User: The target is a CheW-like domain-containing protein from Bacillota.

Target sequence: MAAQATTAANTAERLDDLHGRYLTFHMGKIVYGIELAHVLDIVNVPMITRVPGLPNYIKGIINLRGKVAPVIDVRLKFNQPERAYDDKTCIIVVSIRDMKVGLIVDSVVEVLTIDDSESSPPPDLGINSSDKYLKSIAKVEGRGVIMNIDCEKFFQNDLNPF

Starting nanobody, numbered sequentially: QVQLQESGGGLVQPGGSLRLSCAASGSLADYGVVGWYRQPPGKQREWVATIIGDIYLFYADSVKGRFAISRDNAKNTVYLQMNDLKPEDTAVYYCNALRGESLSWGQGTQVTVSS

Computed backbone of the complex, before any changes:
């Protein structure tokens, strides 16, 4: 039975493997990244139940394995024009502070490891509306520029427990 | 369809506090979304706050940091704690609840902020 490991040991090993790893996705021509440690799942866009009153980028709620969770349209959050969803459109299910939130993105690209030497602080002068949500900008050989999102900044005004 | 009843409104001085309650006639736990709205005098009804499930809290910019929505499933009630009240918070406050596509509204409670 040497091949069977405890759940705690597998979890600790998995978290160490997630260091520096990002799930990348498209929003228009720009590639963004989210730390893989926040990512729980990637799903097709299900039926979204609209919730009245909320900001337009909060499209409503979805059912995630029997529990409701809000879903955010990342294009609208970044003040980009709304786009009809197609067969490449995905929801990235993320966890922040034990809260599950769906993120609607144009398409998922890949998981990659970004070395600290490839990353720079985000620009002070915001050219893109998304710049205020960034933790870093990475230049990755063979892949170009990846705009890494800080999930705490991204959700700060949306998921306030107070 | 659930019936909702707001309470806790009244007259308060600027800087004061009130706690509104939205009590449901049935199990509110089955209602995934509860919201608070207000209608200021002579204006259209506007969104104030929403709780989704037990933990997802959303607020209009005009009330962030001053108002807090919460839920007590044991009492089948959702609350709106209103602090640092300003004259522009004067309105009739309504709650609503959503289950699936079914949306139910309360009758409203008056909040008046005046010296």
């Amino acid at each position: 039975m040497a091949a069977q490991a405890t759940t705690a040991a597998n979890t600790a090993e998995r978290l160490d493997d997630l260091h520096g790893r990002y799930l990348t996705f498209h929003m228009g021509k720009i590639v963004y990244g989210i730390e893989l440690a926040h990512v729980l799942d990637i799903v097709n866009v299900p039926m979204i139940t609209r919730v009245p009153g909320l900001p337009n980028y909060i499209k409503g709620i979805i059912n995630l394995r029997g529990k409701v969770a809000p879903v955010i349209d990342v294009r609208l959050k970044f003040n980009q024009p709304e786009r009809a969803y197609d067969d490449k459109t995905c929801i990235i299910v993320v966890s922040i502070r034990d809260m599950k939130v769906g993120l609607i993105v144009d398409s998922v690209v890949e998981v990659l490891t970004i070395d600290d030497s490839e990353s720079s602080p985000p620009p002070d002068l915001g050219i893109n509306s998304s710049d205020k949500y960034l933790k870093s900008i990475a230049k990755v050989e063979g892949r170009g520029v990846i705009m890494n999102i800080d999930c705490e900044k991204f959700f700060q005004n949306d998921l306030n427990p107070f | 369809q659930v019936q909702l009843q707001e309470s806790g409104g009244g007259l308060v001085q600027p800087g004061g506090s009130l706690r509104l309650s939205c009590a449901a006639s049935g199990s509110l736990a089955d209602y995934g979304v509860v919201g608070w709205y207000r209608q200021p005098p002579g204006k259209q009804r506007e969104w104030v706050a929403t709780i989704i499930g037990d933990i997802y809290l959303f607020y209009a910019d005009s009330v962030k940091g001053r108002f807090a929505i919460s839920r007590d499933n044991a009492k089948n009630t959702v609350y709106l704690q209103m602090n640092d009240l300003k004259p522009e918070d004067t309105a009739v406050y309504y709650c609503n609840a959503l289950r699936g596509e079914s949306l139910s509204w309360g009758q409203g409670t008056q909040v008046t902020v005046s010296s």

Model: All structures and binding effects discussed here are computed, not measured.

User: What does Y56F/G100V do to the binder?

Model: Tyr56 in CDR2 rests against target Pro70, Met99 and Lys100 and hydrogen-bonds to the Lys100 backbone, while Gly100 in CDR3 grazes target Thr49. With both edits, predicted binding is about the same, so the starting sequence remains the working design.

The pose shifts, placing Phe56 against target Met99, Val101, Phe155, Asp158 and Leu159, and Val100 against target Asn63. Other contacts come and go, and the gains may simply offset the losses.

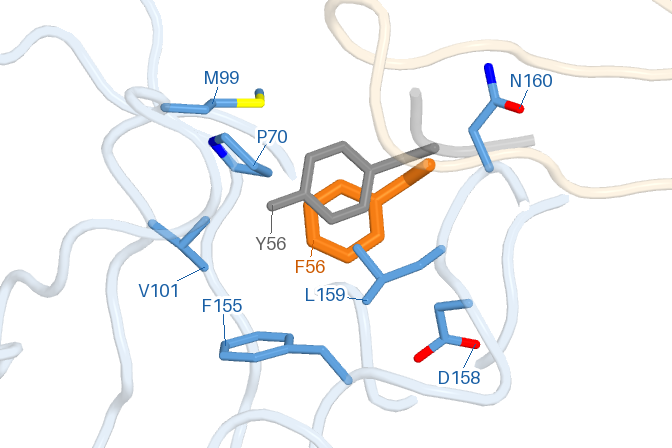
Y56F near target Met99, Val101 and Phe155, with the old binder laid onto the new pose, the old side chain gray, the new one orange and target residues blue. Dashes in these pictures mark polar contacts in a single prediction; the description keeps to bonds found in a majority of the models.

User: What about Y59W?

Model: Tyr59 in CDR2 lies against target Phe162. This variant is a much poorer predicted binder. The tryptophan meets target Pro161 instead. Its larger ring may be hard to accommodate, but that small change in contacts does not explain so large a loss.

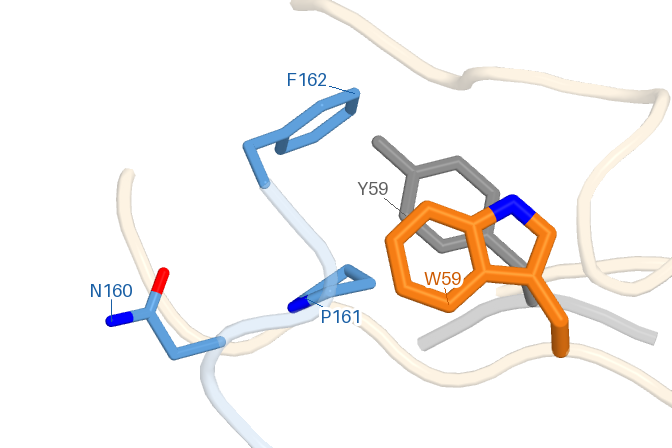
Y59W beside target Asn160, Pro161 and Phe162.

User: How does Y56G/F58Y fare?

Model: Binder Tyr56 holds target Pro70, Met99 and Lys100, and its CDR2 neighbor Phe58 sits among target Leu54, Ile58, Pro70, Asp158 and Leu159. The modelled interface deteriorates sharply, and no reliable pose emerges. Glycine removes a ring and loosens the backbone, while tyrosine brings a hydroxyl into a mostly nonpolar patch. Either could contribute.

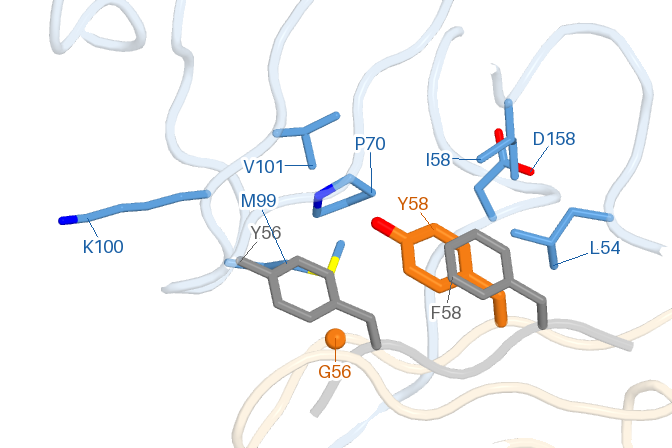
Y56G/F58Y with target Leu54, Ile58, Pro70, Met99 and Lys100.

User: And I55S?

Model: Ile55 in CDR2 leans on target Met99. The edit is predicted to diminish binding. Serine hardly reaches the methionine, and although binder Val33, Tyr37 and Ile52 gain contacts, these apparently cannot replace a nonpolar partner for that greasy side chain.

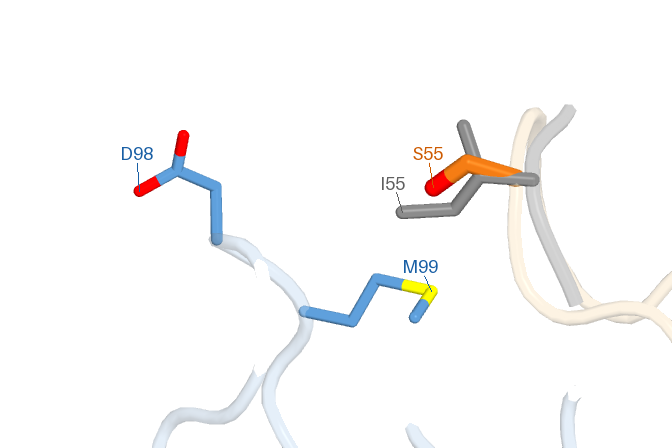
I55S next to target Asp98 and Met99.

User: What happens with L98Q?

Model: Leu98 in CDR3 only brushes target Arg50 and Pro52. The variant is a better predicted binder and becomes the working design. Gln98 hydrogen-bonds to the backbone of target Arg50, and binder Leu103 settles onto target Pro52. The amide probably helps by pairing with a backbone group that leucine cannot bond to.

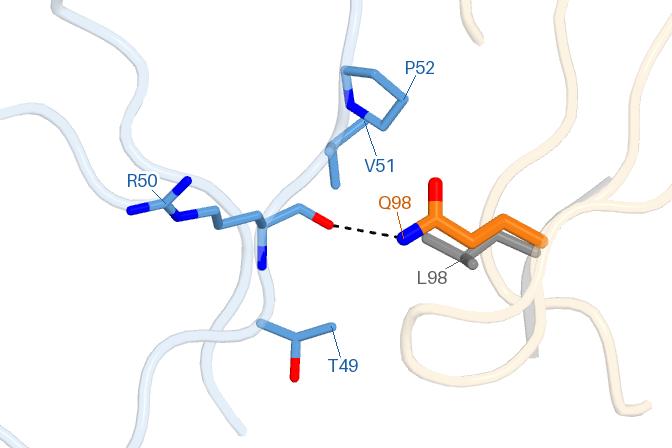
L98Q alongside target Thr49 through Pro52.

User: What does F58K/E101W do?

Model: Binder Phe58 occupies the patch around target Leu54, Ile58 and Pro70, and Glu101 in CDR3 hydrogen-bonds to the backbone of target Arg50. The modelled interaction gets far weaker. The nanobody adopts a different pose, with Lys58 skimming target Val109 and Trp101 against target Leu18. Burying a charge in the original patch is plausibly costly, though the two edits are not separated.

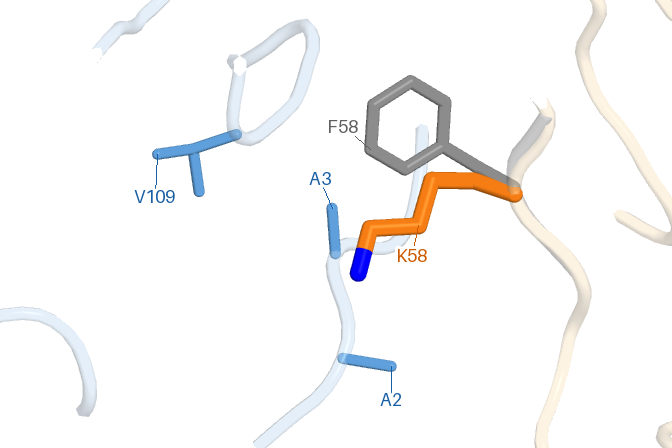
F58K with target Ala2, Ala3 and Val109, the old binder laid onto the new pose.

User: How about L57F?

Model: Leu57 in CDR2 makes glancing contact with target Asp158, Asn160, Pro161 and Phe162. The edit is predicted to be harmless but brings no clear gain, so it is not kept. The new ring rests on target Pro161, seemingly adding too little to matter here.

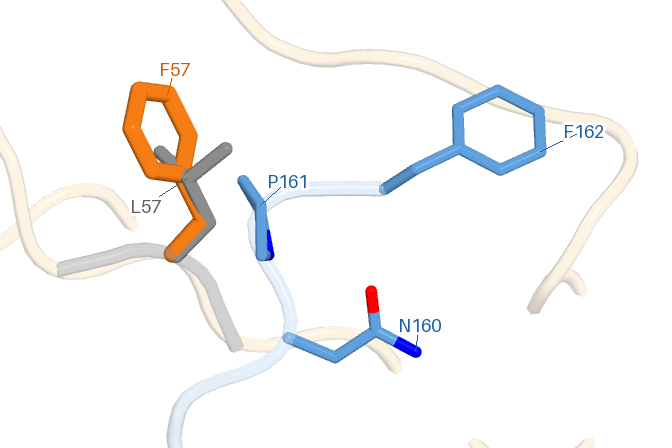
L57F near target Asn160, Pro161 and Phe162.

User: And G53E?

Model: Gly53 in CDR2 lies just within reach of target Val68. The modelled interaction holds steady, and the working design keeps glycine. Glutamate makes fuller contact with the valine, so there seems to be room, but a nonpolar neighbor offers its charge nothing.

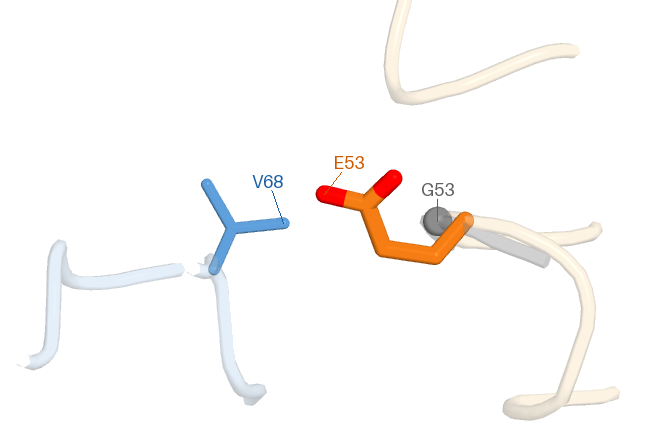
G53E beside target Val68.

User: What comes of F58N?

Model: Binder Phe58 touches target Leu54, Ile58, Pro70, Asp158 and Leu159. This replacement is predicted to be very harmful. Asn58 hydrogen-bonds to target Asp158 but gives up the nonpolar contacts, and binder Tyr56 changes partners, losing its bond to the target Lys100 backbone. The phenyl ring likely both fills the patch and helps position its neighbor.

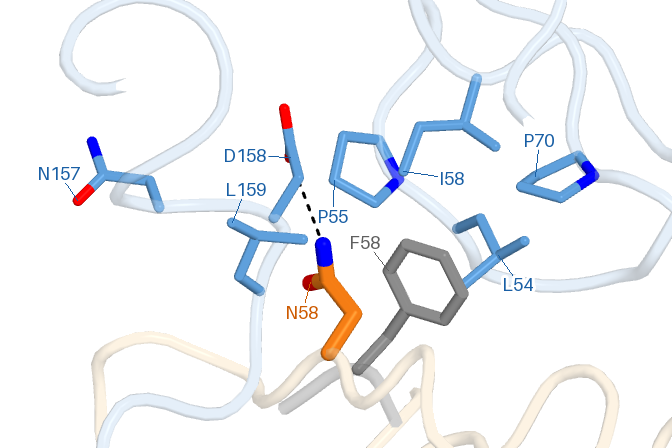
F58N among target Leu54, Ile58, Pro70, Asp158 and Leu159.

User: What about G32N/E101R?

Model: Gly32 in CDR1 has no consistent target contact, while binder Glu101 bonds to the backbone of target Arg50. Predicted binding is essentially unchanged, and the pair is not adopted. Asn32 reaches target Val68, but Arg101 finds no steady partner and binder Leu103 leaves target Pro52. A gain in CDR1 may be cancelling a loss in CDR3.

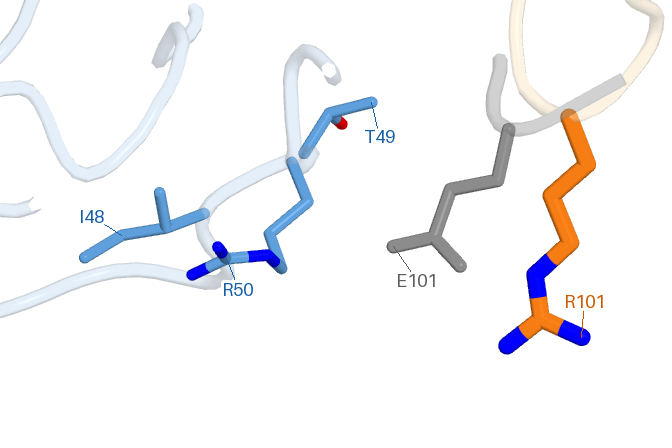
E101R with target Ile48, Thr49 and Arg50.

User: How does L103F compare?

Model: Leu103 in CDR3 sits on target Pro52. The variant is neither a better nor a poorer predicted binder, so leucine stays. Phenylalanine covers the same proline, suggesting that either nonpolar side chain serves.

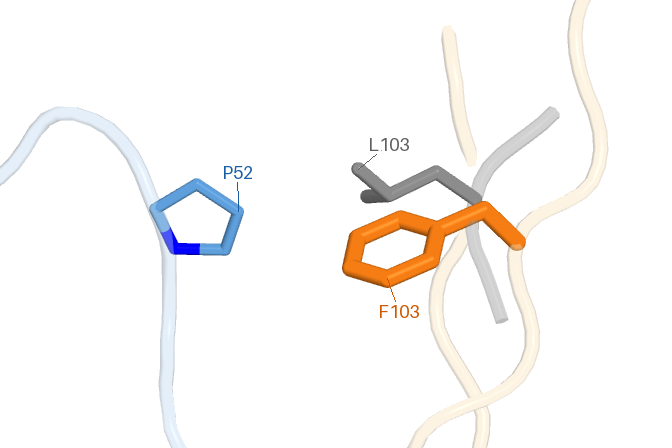
L103F next to target Pro52.

User: What does Y56R/E101M do?

Model: Binder Tyr56 contacts target Ala69, Pro70, Met99 and Lys100, bonding to the Lys100 backbone, and binder Glu101 bonds to the target Arg50 backbone. The pair is predicted to diminish binding greatly, leaving no trustworthy pose. Since position 101 accepts arginine in G32N/E101R, suspicion falls on trading the aromatic ring for a positive charge near target Lys100, though methionine cannot be cleared.

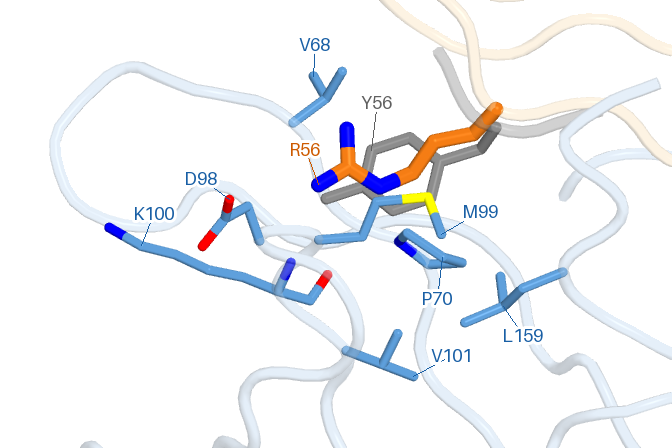
Y56R near target Pro70, Met99 and Lys100, the variant laid onto the earlier design's pose.

User: And Q98R/E101D?

Model: Binder Gln98 and Glu101 both hydrogen-bond to the backbone of target Arg50. The modelled interface deteriorates severely, and the nanobody cannot be placed with confidence. Arg98 might repel that target arginine, and the shorter aspartate might fall short of it, so both links could fail together.

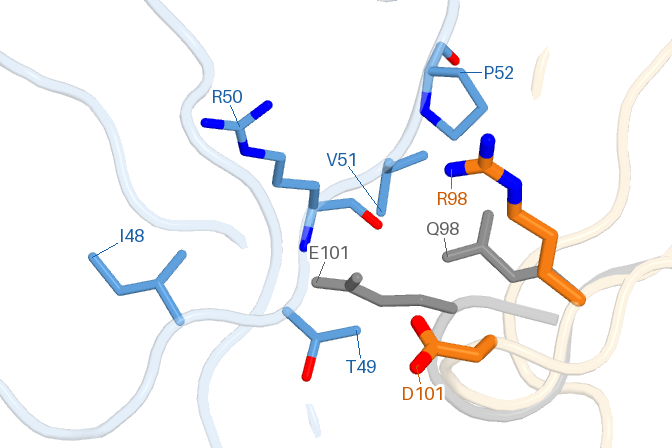
Q98R/E101D by target Ile48 through Pro52, the variant laid onto the earlier design's pose.

User: What does F58Y do alone?

Model: Binder Phe58 nestles against target Leu54, Ile58, Pro70, Asp158 and Leu159. With tyrosine, the modelled interaction gets weaker. The residue gains a hydrogen bond to the target Asp158 backbone but loses target Pro70 and Leu159, while binder Tyr56 trades side-chain packing at target Lys100 for Leu159. Accommodating the hydroxyl probably draws the ring out of its best seat.

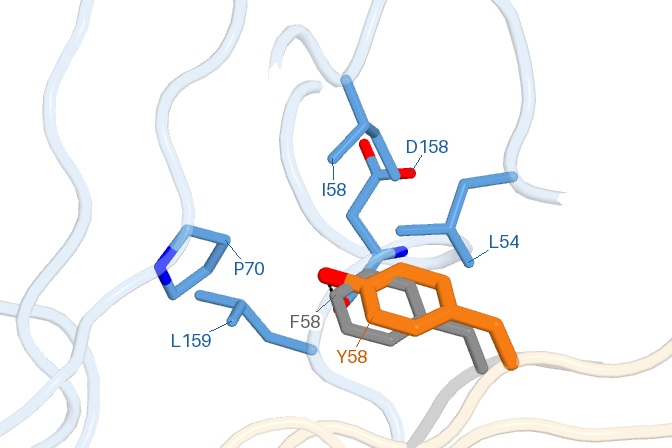
F58Y among target Leu54, Ile58, Pro70, Asp158 and Leu159.

User: How about I52Y?

Model: Ile52 in CDR2 meets target Ile61. The variant is a far poorer predicted binder. There is no dependable pose from which to read a cause, but a long aromatic side chain may not fit a space suited to a compact, branched one.

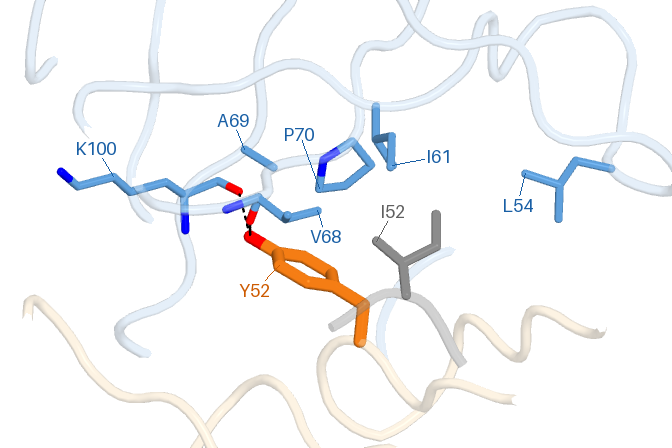
I52Y near target Leu54, Ile61 and Pro70, the variant laid onto the earlier design's pose.

User: What happens with G32N/L57F?

Model: Binder Gly32 lacks a steady partner, and binder Leu57 only skims target Asp158 and Asn160 through Phe162. Together the edits are predicted to boost binding, and both join L98Q in the working design.

Asn32 lies against target Val68, and the backbone of Phe57 hydrogen-bonds to target Asn160. L57F alone makes little difference and G32N never appears alone, so the gain could come from the asparagine or from the combination.

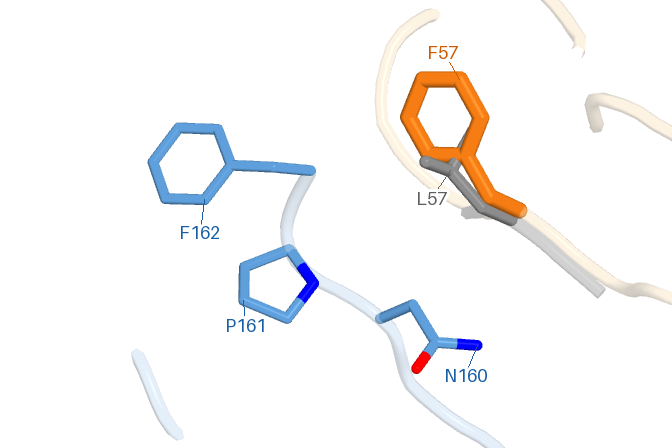
L57F alongside target Asn160, Pro161 and Phe162.

User: And G100H?

Model: Gly100 in CDR3 lightly touches target Thr49. Predicted binding stays about level, so the working design is unchanged. Histidine engages the threonine no more closely, though binder Tyr59 picks up contact with target Phe162. Position 100 probably lies at the rim, where extra bulk counts for little.

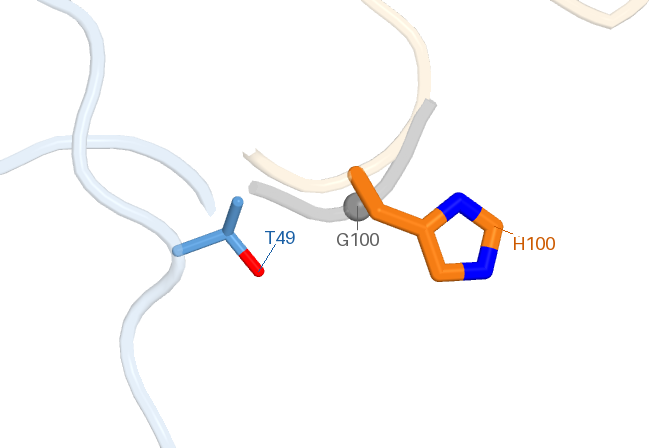
G100H beside target Thr49.

User: Which design comes out best overall?

Model: The one carrying G32N/L57F/L98Q, which is a far better predicted binder than the start and has a confidently modelled interface.

Its sequence: QVQLQESGGGLVQPGGSLRLSCAASGSLADYNVVGWYRQPPGKQREWVATIIGDIYFFYADSVKGRFAISRDNAKNTVYLQMNDLKPEDTAVYYCNAQRGESLSWGQGTQVTVSS

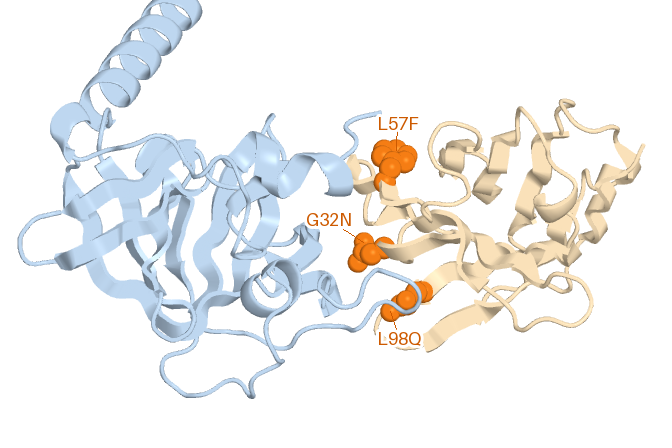
The whole final complex, with the target pale blue, the binder pale orange and the G32N/L57F/L98Q side chains as orange spheres.

User: What does this target want from a binder?

Model: The predictions favor a largely nonpolar CDR2 at the center. Binder position 58 prefers phenylalanine against target Leu54, Ile58 and Pro70, and position 56 appears to need an aromatic ring. Isoleucines at binder positions 52 and 55 suit target Ile61 and Met99, and position 59 prefers tyrosine to tryptophan. Binder Val33, Tyr37, Trp47 and Thr50 cover the target loop from Val51 to Pro55, though no edit tests them.

Around that center, the predictions favor hydrogen bonds involving backbone groups. Binder Gln98 and Glu101 both bond to the backbone of target Arg50, and Glu101 also forms a salt bridge with that residue. Binder Asn32 and Phe57 are favored as a pair, reaching target Val68 and Asn160. Binder positions 53, 100 and 103 tolerate the larger side chains tried, without benefit.

The changes to avoid in the binder are polar groups at 55 or 58, even when they add a hydrogen bond, and larger rings at 52 or 59. Less certainly, because the edits come in pairs, the predictions also disfavor removing the ring at 56 and altering both partners of target Arg50 at once.